User: How does an antibody grip a surface where acidic side chains lie among exposed aromatic rings? My target is a DUF2442 domain-containing protein from unclassified Bacteroidota.

Target: MNENDYKPVAVTSVKTLDDYKIELTFDDGCTKIVDLKPLLNKSITEPLKKPDYFSQVKIDNFGGIYWPNTYDICPDFLRYYI

Starting antibody Fv: VH: QVQLQESGPGLVKPSETLSLTCTVSGGSISSFNYLWGWIRQPPGKGLEWIGSIRYNGYANYNPSLKSRVTISVDTSKNQFSLKMNSMTAADTAVYYCARADSHDPGDGGLSRRGYFAYWGQGTLVTVSS VL: QSALTQPPSVSGAPGQRVAISCTGSSANLNDDILVHWYQQLPRTAPKLLIYGNDKRPSGVPDRFSGSQSGTSASLVITGLQPEDEADYFCQSYVYEEQAEVFGTGTKVTVL

Folding the sequences together gives this model.
């Protein structure tokens, strides 16, 4: 996978939906719904299975998203790889 | 292996702006796996994080310095840069650039923090009339 | 605002054990925040020594070990060698400020 083939992006808004989905807007104007359920397969992602915890996602200063226990996902992955 | 090298003036007059560049070789700055940081060390003193930047151009800064610091990235030159306004004698220090690696790589690479695995050799910046 | 406090200096004879503490608050040092350690030999750049509380990068001798509990972290050097005479810094993260923070630094002297 060649990271140089894609325009770098940042998340500008995040909204949680049902069933471990999120709606994202990026600084290139794209809006996208991503399904995070396939990623909830590690000990660090176990808290995200609780809906109240899942909804606590925030945008970091680098344009990624993160949860209180420090699990994070970079914006390029969200935009181009899921 | 990745290498980082700081470049810029070693002497800056009080109230003027410091401008430093870090040139990255042996690897690409255009990677969602890393952050690129600036750290300084006054002579005989400890380390102070100035800020870090992701290759998307988004940067994060030490709150005590944020009002006068800008970090930028030029992916076409494989470089990132530091500008620090309103320099004073207290800003005399060795300035390092460094690459931060993820301590807990998830599915999506490094989004906000890591540990500084590779450092430049540092450049002394003296603020003097 | 948030500081990581280290003793200014520690010393030991060759072959002895020394420990360097890194003390913070719940805001910058807790069980969800990983601590990293750097060694800085005289007139050189810092070098990563321990990451993720207790992991050694390739090339770091196993006489260096790290641990973290509560608002404290520790770097332990066993079998102290003359070449271990250096400054040592811990590093963590202030979650609310999204800011990296280094400890105050500890000079290790080998007697």
């Amino acid at each position: 996978m060649n990271e140089n083939d894609y325009k770098p992006v940042a998340v500008t808004s995040v909204k949680t939906l049902d069933d471990y989905k999120i709606e994202l807007t990026f600084d290139d104007g794209c809006t996208k719904i991503v399904d995070l359920k396939p990623l909830l397969n590690k000990s660090i992602t176990e808290p995200l299975k609780k809906p109240d915890y899942f909804s606590q996602v925030k945008i970091d200063n680098f344009g990624g998203i993160y949860w209180p226990n420090t699990y994070d996902i970079c914006p390029d992955f969200l935009r181009y790889y899921i | 292996q990745v290498q980082l090298q700081e470049s810029g003036p070693g002497l800056v007059k009080p109230s003027e702006t410091l401008s430093l560049t870090c040139t990255v070789s042996g690897g690409s700055i255009s990677s969602f796996n890393y952050l690129w940081g600036w750290i300084r060390q006054p002579p005989g003193k400890g380390l102070e994080w100035i800020g870090s930047i992701r290759y998307n151009g988004y940067a994060n800064y030490n709150p005590s310095l944020k009002s006068r610091v800008t970090i930028s990235v030029d992916t076409s030159k494989n470089q990132f840069s530091l500008k620090m306004n309103s320099m004073t004698a207290a800003d005399t220090a060795v300035y390092y650039c460094a690459r931060a690696d993820s301590h807990d790589p998830g599915d999506g690479g490094l989004s906000r923090r890591g540990y500084f695995a590779y450092w430049g050799q540092g450049t002394l910046v003296t603020v003097s009339s | 605002q948030s500081a990581l406090t280290q003793p200014p200096s520690v010393s030991g004879a060759p072959g002895q054990r020394v420990a360097i503490s890194c003390t913070g608050s719940s805001a910058n040092l807790n069980d969800d925040i990983l601590v990293h350690w750097y060694q800085q030999l005289p007139r050189t750049a810092p070098k990563l020594l321990i990451y993720g509380n207790d992991k050694r990068p390739s090339g770091v001798p196993d006489r260096f070990s790290g641990s973290q509990s509560g608002t404290s972290a520790s770097l332990v050097i066993t079998g102290l060698q003359p070449e271990d005479e250096a400054d040592y810094f811990c590093q963590s993260y202030v979650y609310e400020e999204q800011a990296e923070v280094f400890g105050t630094g500890t000079k290790v002297t080998v007697l």

Model: It must cover the rings while giving buried polar groups partners to replace water. All structures and binding effects here are computed and would need experimental confirmation. Numbering is sequential along each chain; antibody residues are marked heavy or light, and the rest are the target's.

User: Heavy Asn56 rests against Pro8 and hydrogen-bonds to the backbone of Val9 and Phe62, while heavy Asp107 salt-bridges Lys42. What's the effect of heavy asparagine 56 to isoleucine with heavy aspartate 107 to valine?

Model: Strongly negative, by prediction. No reliable pose emerges. Both edits remove polar partners, so either could be responsible.

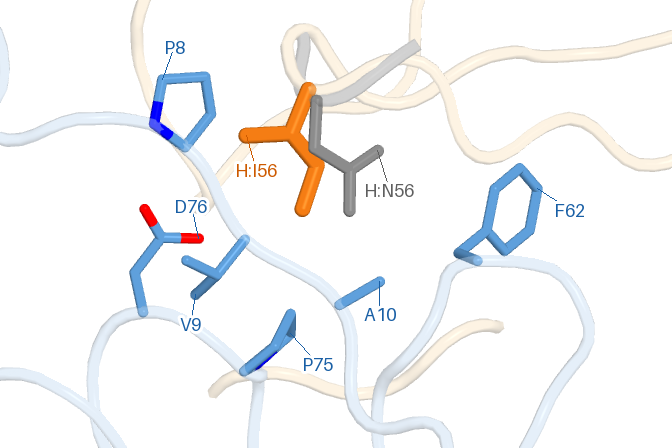
Heavy asparagine 56 to isoleucine, overlaid on the earlier pose near Pro8, Val9 and Phe62, with the old side chain gray, the new orange and target residues blue. Here and below, any dashes link polar atoms that lie close in one sampled model; the text counts only contacts that most of the models share.

User: Heavy Tyr55 touches Pro8 and Asp76, hydrogen-bonding to the latter. Is heavy tyrosine 55 to asparagine predicted to bind more strongly?

Model: No, it is predicted to bind far more weakly. Asparagine keeps only the Pro8 contact, probably being too short to reach Asp76.

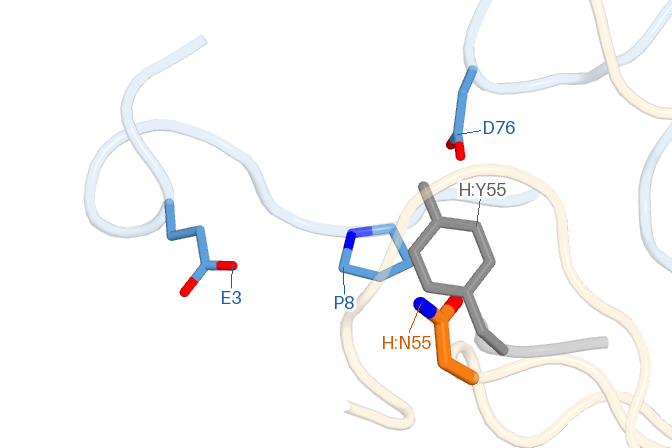
Heavy tyrosine 55 to asparagine, with Pro8 and Asp76.

User: Heavy Tyr58 lies against Ala10 and Phe62 and hydrogen-bonds to Asp27. Is binding lost with heavy tyrosine 58 to phenylalanine?

Model: Yes, predicted binding declines sharply. The ring keeps its neighbours and adds Asn61, so the missing hydroxyl bond to Asp27 is the likely cause.

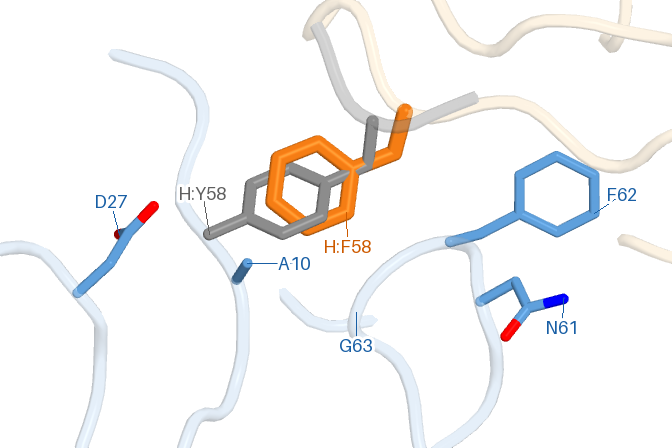
Heavy tyrosine 58 to phenylalanine, with Ala10, Asp27 and Phe62.

User: Heavy Asp107 pairs with Lys42, and heavy Gly108 bonds backbone to backbone with Cys74. How does heavy aspartate 107 to tyrosine with heavy glycine 108 to valine change affinity?

Model: It greatly lowers predicted affinity, leaving the pose uncertain. Lost charge or a crowded loop could explain it.

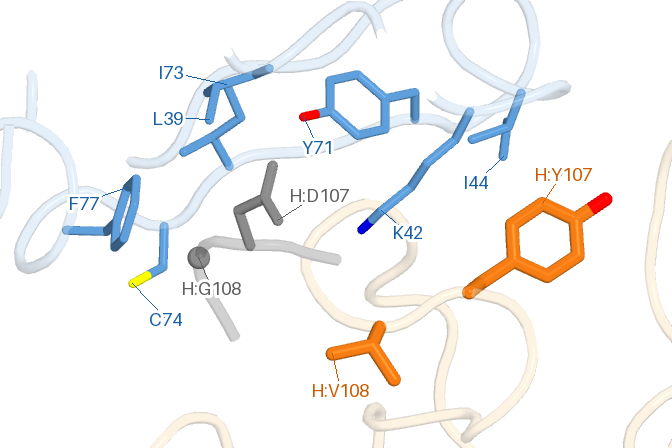
Heavy aspartate 107 to tyrosine and glycine 108 to valine, overlaid on the earlier pose near Lys42 and Cys74.

User: Heavy Ser52 and heavy Tyr58 both touch Phe62, the tyrosine also reaching Ala10 and Asp27. True or false: heavy serine 52 to glycine with heavy tyrosine 58 to histidine would favor binding.

Model: False; it is expected to disfavor binding heavily. The candidate has no dependable pose. Histidine may fall short of Asp27, though glycine could also contribute.

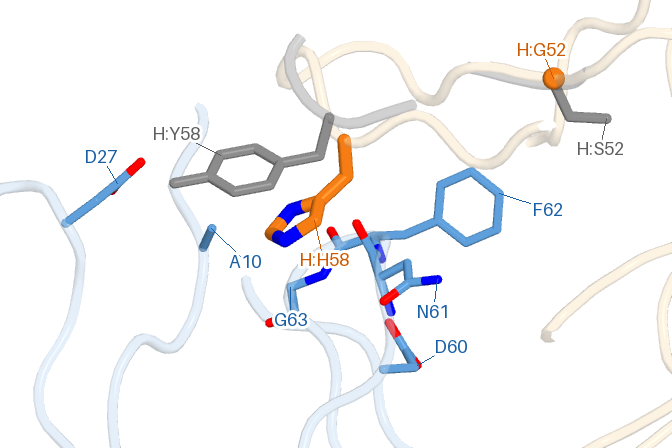
Heavy serine 52 to glycine and tyrosine 58 to histidine, overlaid on the earlier pose near Asp27 and Phe62.

User: Heavy Ala59 grazes Asn61 and Phe62, and light Tyr95 sits on Tyr66 and Pro68. How does binding shift, if at all, with heavy alanine 59 to leucine and light tyrosine 95 to tryptophan?

Model: Predicted binding shifts downward. Leucine stays peripheral and tryptophan adds Lys58 and Trp67, but heavy Tyr55 loses its Asp76 packing and heavy Asn56 its Phe62 bond. The extra bulk may disturb contacts elsewhere.

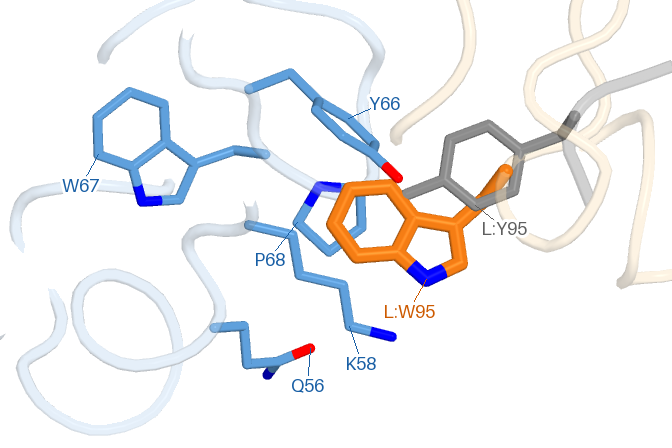
Light tyrosine 95 to tryptophan, with Lys58, Tyr66, Trp67 and Pro68.

User: Heavy Ser30 only brushes Glu3 and Asn4, as heavy Ser111 does Asp72. What's the effect of heavy serine 30 to threonine with heavy serine 111 to leucine?

Model: Negative, as modelled. Both remain marginal, while contacts elsewhere are gained and lost, offering no clear explanation.

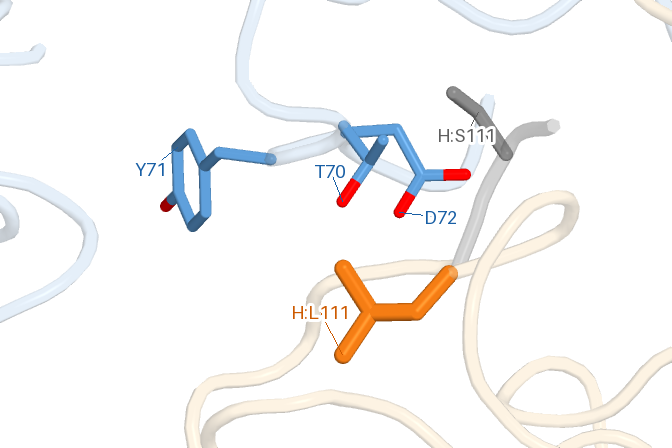
Heavy serine 111 to leucine near Asp72, with the old binder overlaid on the new pose.

User: Heavy Asp104 has no lasting contact, while heavy Gly108 bonds to Cys74. Is heavy aspartate 104 to valine with heavy glycine 108 to tryptophan predicted to bind more strongly?

Model: No, modelled binding is much weaker. Valine finds no steady partner. Tryptophan reaches Phe77 and Tyr81, but the Cys74 bond disappears and the pose moves, suggesting too little room for the ring.

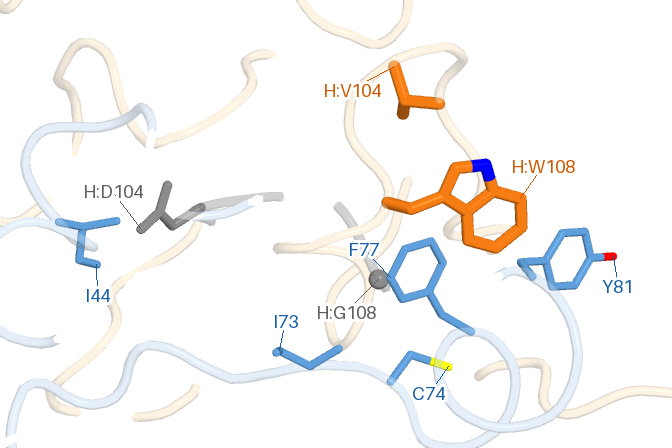
Heavy aspartate 104 to valine and glycine 108 to tryptophan, with Cys74, Phe77 and Tyr81.

User: Light Asp32 skims Thr70, and heavy Asp104 lacks a steady target partner. Is binding lost with heavy aspartate 104 to glutamine and light aspartate 32 to tryptophan?

Model: Yes, computed binding declines steeply. Glutamine grazes Ile44, tryptophan meets Ile44 and Asn69, and heavy Tyr55 loses its Asp76 packing. These changes hardly explain so large a drop.

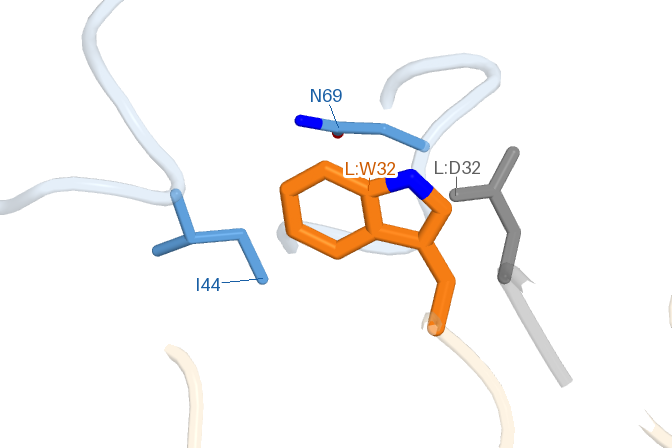
Light aspartate 32 to tryptophan, with Ile44 and Asn69.

User: Heavy Phe32 contacts Met1, Glu3, Cys74, Asp76 and Tyr81, whereas light Asp32 just reaches Thr70. How does heavy phenylalanine 32 to threonine with light aspartate 32 to phenylalanine change affinity?

Model: It is predicted to lower it greatly, with no trustworthy pose. Threonine may cover too little surface, or the light chain may tolerate an aromatic poorly here.

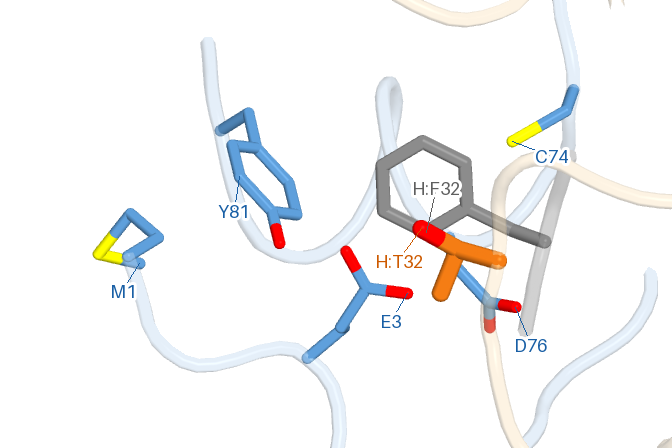
Heavy phenylalanine 32 to threonine, with Cys74, Asp76 and Tyr81.

User: Heavy Leu35 leans on Phe62. True or false: heavy leucine 35 to proline would favor binding.

Model: False; it would strongly disfavor predicted binding. The pose is unresolved. Proline removes a backbone hydrogen-bond donor and may distort the structure cradling Phe62.

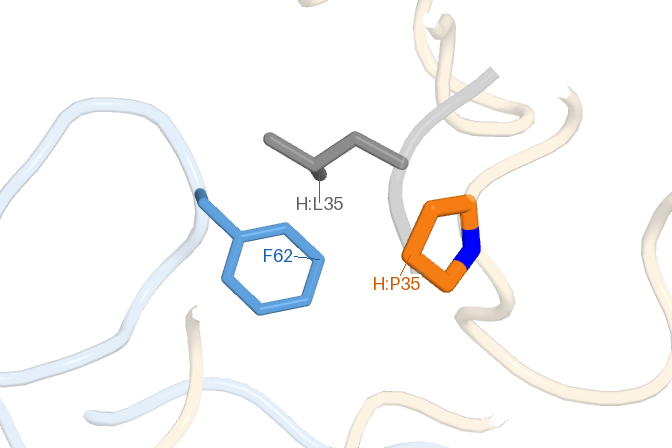
Heavy leucine 35 to proline, with Phe62.

User: Heavy Pro105 makes no consistent contact. Can you tell me how binding shifts with heavy proline 105 to aspartate?

Model: Predicted binding shifts upward, so this candidate replaces the starting design as the current lead. Aspartate lies against Lys42, and heavy Ser111 gains a backbone hydrogen bond to Asp72. Charge attraction or a freer loop may help.

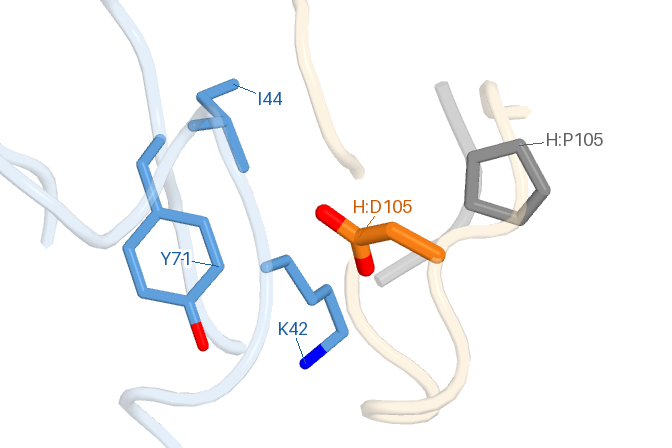
Heavy proline 105 to aspartate, with Lys42, Ile44 and Tyr71.

User: Heavy Asn56 bonds to the backbone of Val9 and Phe62, and heavy Tyr58 to Asp27. What's the effect of heavy asparagine 56 to isoleucine with heavy tyrosine 58 to valine?

Model: Strongly negative in the prediction, with no convincing pose. Neither new side chain can hydrogen-bond, which plausibly accounts for it.

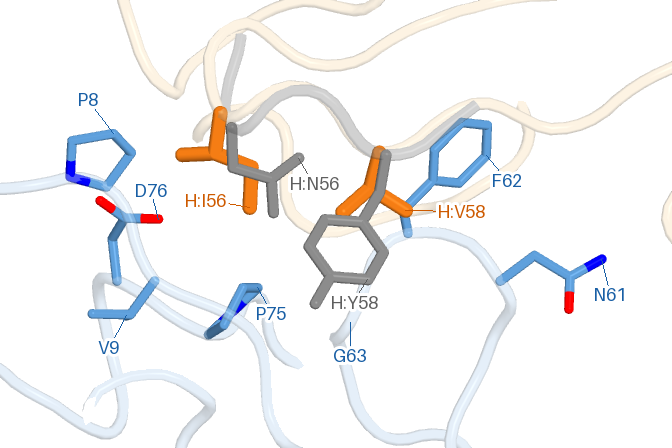
Heavy asparagine 56 to isoleucine and tyrosine 58 to valine, overlaid on the earlier pose near Val9 and Phe62.

User: Heavy Phe32 now touches Glu3, Cys74, Asp76 and Tyr81; heavy Asn60 bonds to Asn61 and touches Phe62. Is heavy phenylalanine 32 to methionine with heavy asparagine 60 to serine predicted to bind more strongly?

Model: Yes, modelled binding is stronger, and both edits join the current lead. Methionine keeps Cys74 and Asp76, serine preserves asparagine's contacts, and heavy Asp107 gains Phe77. Slimmer side chains may let the loops settle, but neither edit can be credited alone.

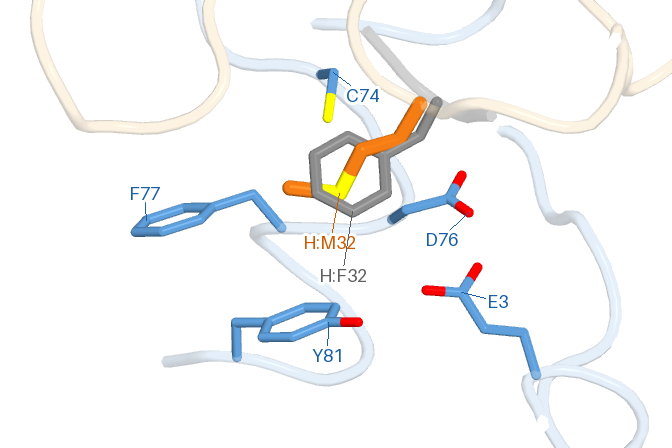
Heavy phenylalanine 32 to methionine, with Cys74, Asp76 and Phe77.

User: Heavy Arg112 salt-bridges Asp60 and Asp72 and lies along Tyr66. Is binding lost with heavy arginine 112 to isoleucine?

Model: No, predicted binding is about the same, and the current lead stays. Isoleucine contacts Tyr66, Thr70 and Asp72. Its packing may offset the lost salt bridges, which often contribute little when exposed to water.

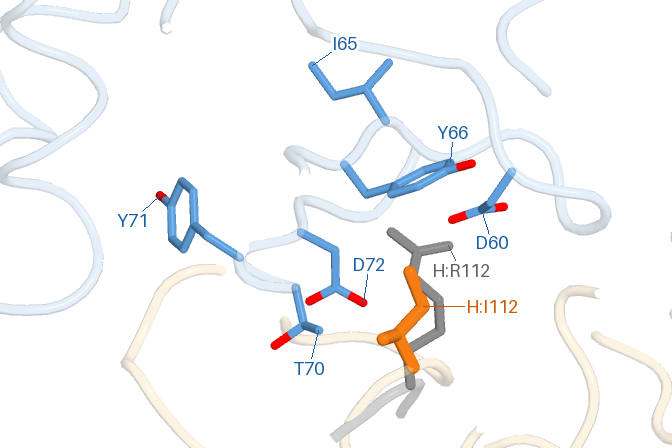
Heavy arginine 112 to isoleucine, with Asp60, Tyr66 and Asp72.

User: Heavy Tyr55 engages Pro8 and Asp76, and heavy Ser111 lightly contacts Asp72. How does heavy tyrosine 55 to threonine with heavy serine 111 to threonine change affinity?

Model: It lowers expected affinity. Heavy Thr55 only brushes Pro8, and heavy Thr111 grazes Thr70 and Asp72. Losing the Asp76 bond is the likelier cause, as with asparagine earlier.

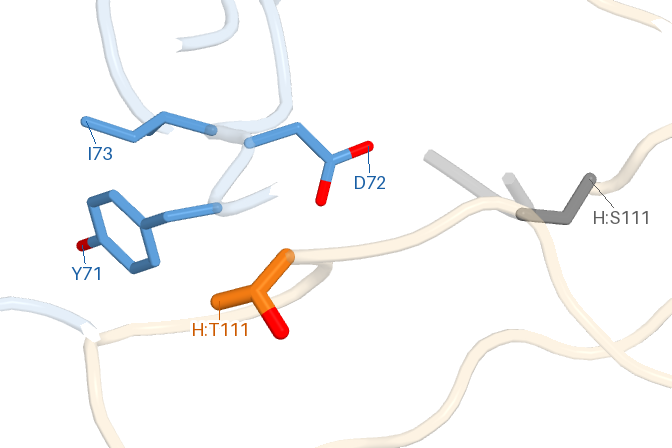
Heavy serine 111 to threonine near Asp72, with the old binder overlaid on the new pose.

User: Heavy Arg112 holds Asp60, Asp72 and Tyr66, and light Tyr95 covers Tyr66 and Pro68. True or false: relative to the current lead, heavy arginine 112 to isoleucine with light tyrosine 95 to leucine would favor binding.

Model: True, by prediction, and both edits are kept. Isoleucine touches Tyr66 and Asp72, its backbone hydrogen-bonding to the latter, while leucine retains Tyr66 and Pro68. Since isoleucine alone is neutral, the gain seems to come from leucine or the pairing, perhaps through a closer fit around Tyr66.

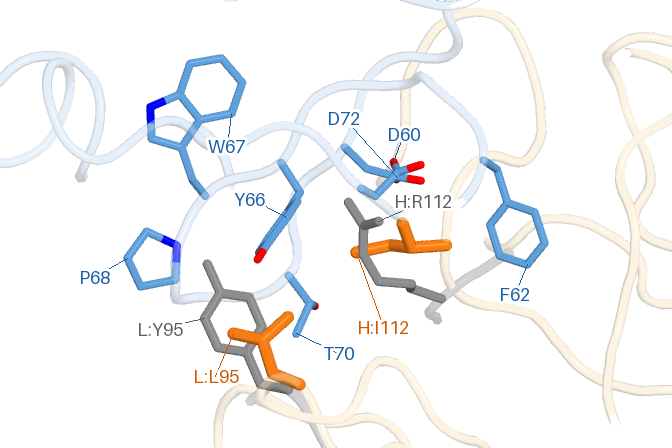
Heavy arginine 112 to isoleucine and light tyrosine 95 to leucine, with Tyr66, Pro68 and Asp72.

User: Which design is best overall?

Model: That candidate, predicted to bind far better than the start. It carries heavy Met32, Ser60, Asp105 and Ile112, plus light Leu95.

Final design: VH: QVQLQESGPGLVKPSETLSLTCTVSGGSISSMNYLWGWIRQPPGKGLEWIGSIRYNGYASYNPSLKSRVTISVDTSKNQFSLKMNSMTAADTAVYYCARADSHDDGDGGLSIRGYFAYWGQGTLVTVSS VL: QSALTQPPSVSGAPGQRVAISCTGSSANLNDDILVHWYQQLPRTAPKLLIYGNDKRPSGVPDRFSGSQSGTSASLVITGLQPEDEADYFCQSYVLEEQAEVFGTGTKVTVL

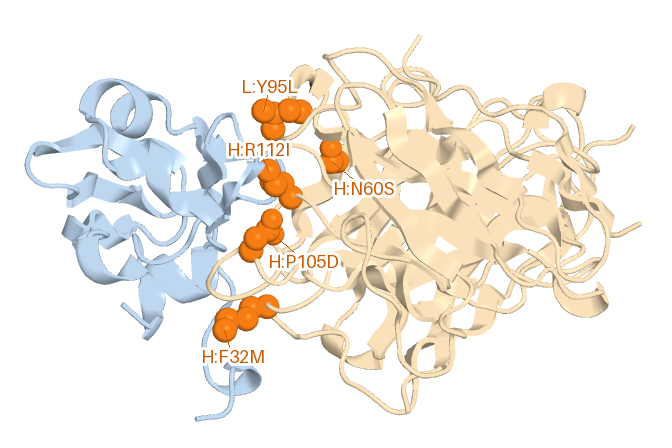
The final complex, with the target pale blue, the binder pale orange and side chains that differ from the start as orange spheres.

User: What does this target want from a binder?

Model: The predictions favor well-placed polar groups, most clearly heavy Tyr55 reaching Asp76 and heavy Tyr58 reaching Asp27, with heavy Leu35 against Phe62. Paired edits suggest also keeping heavy Asn56 for its bonds to the target backbone, acidic heavy Asp107 for Lys42, and tiny heavy Gly108 beside Cys74.

In combination, they favor medium-sized hydrophobic side chains at heavy 32 and light 95, and a small polar one at heavy 60. Aspartate suits heavy 105, while heavy 112 needs no charge. They discourage proline at heavy 35, trading the hydrogen bonds of heavy 55, 56 and 58 for packing alone, and adding bulky aromatics merely to touch more surface.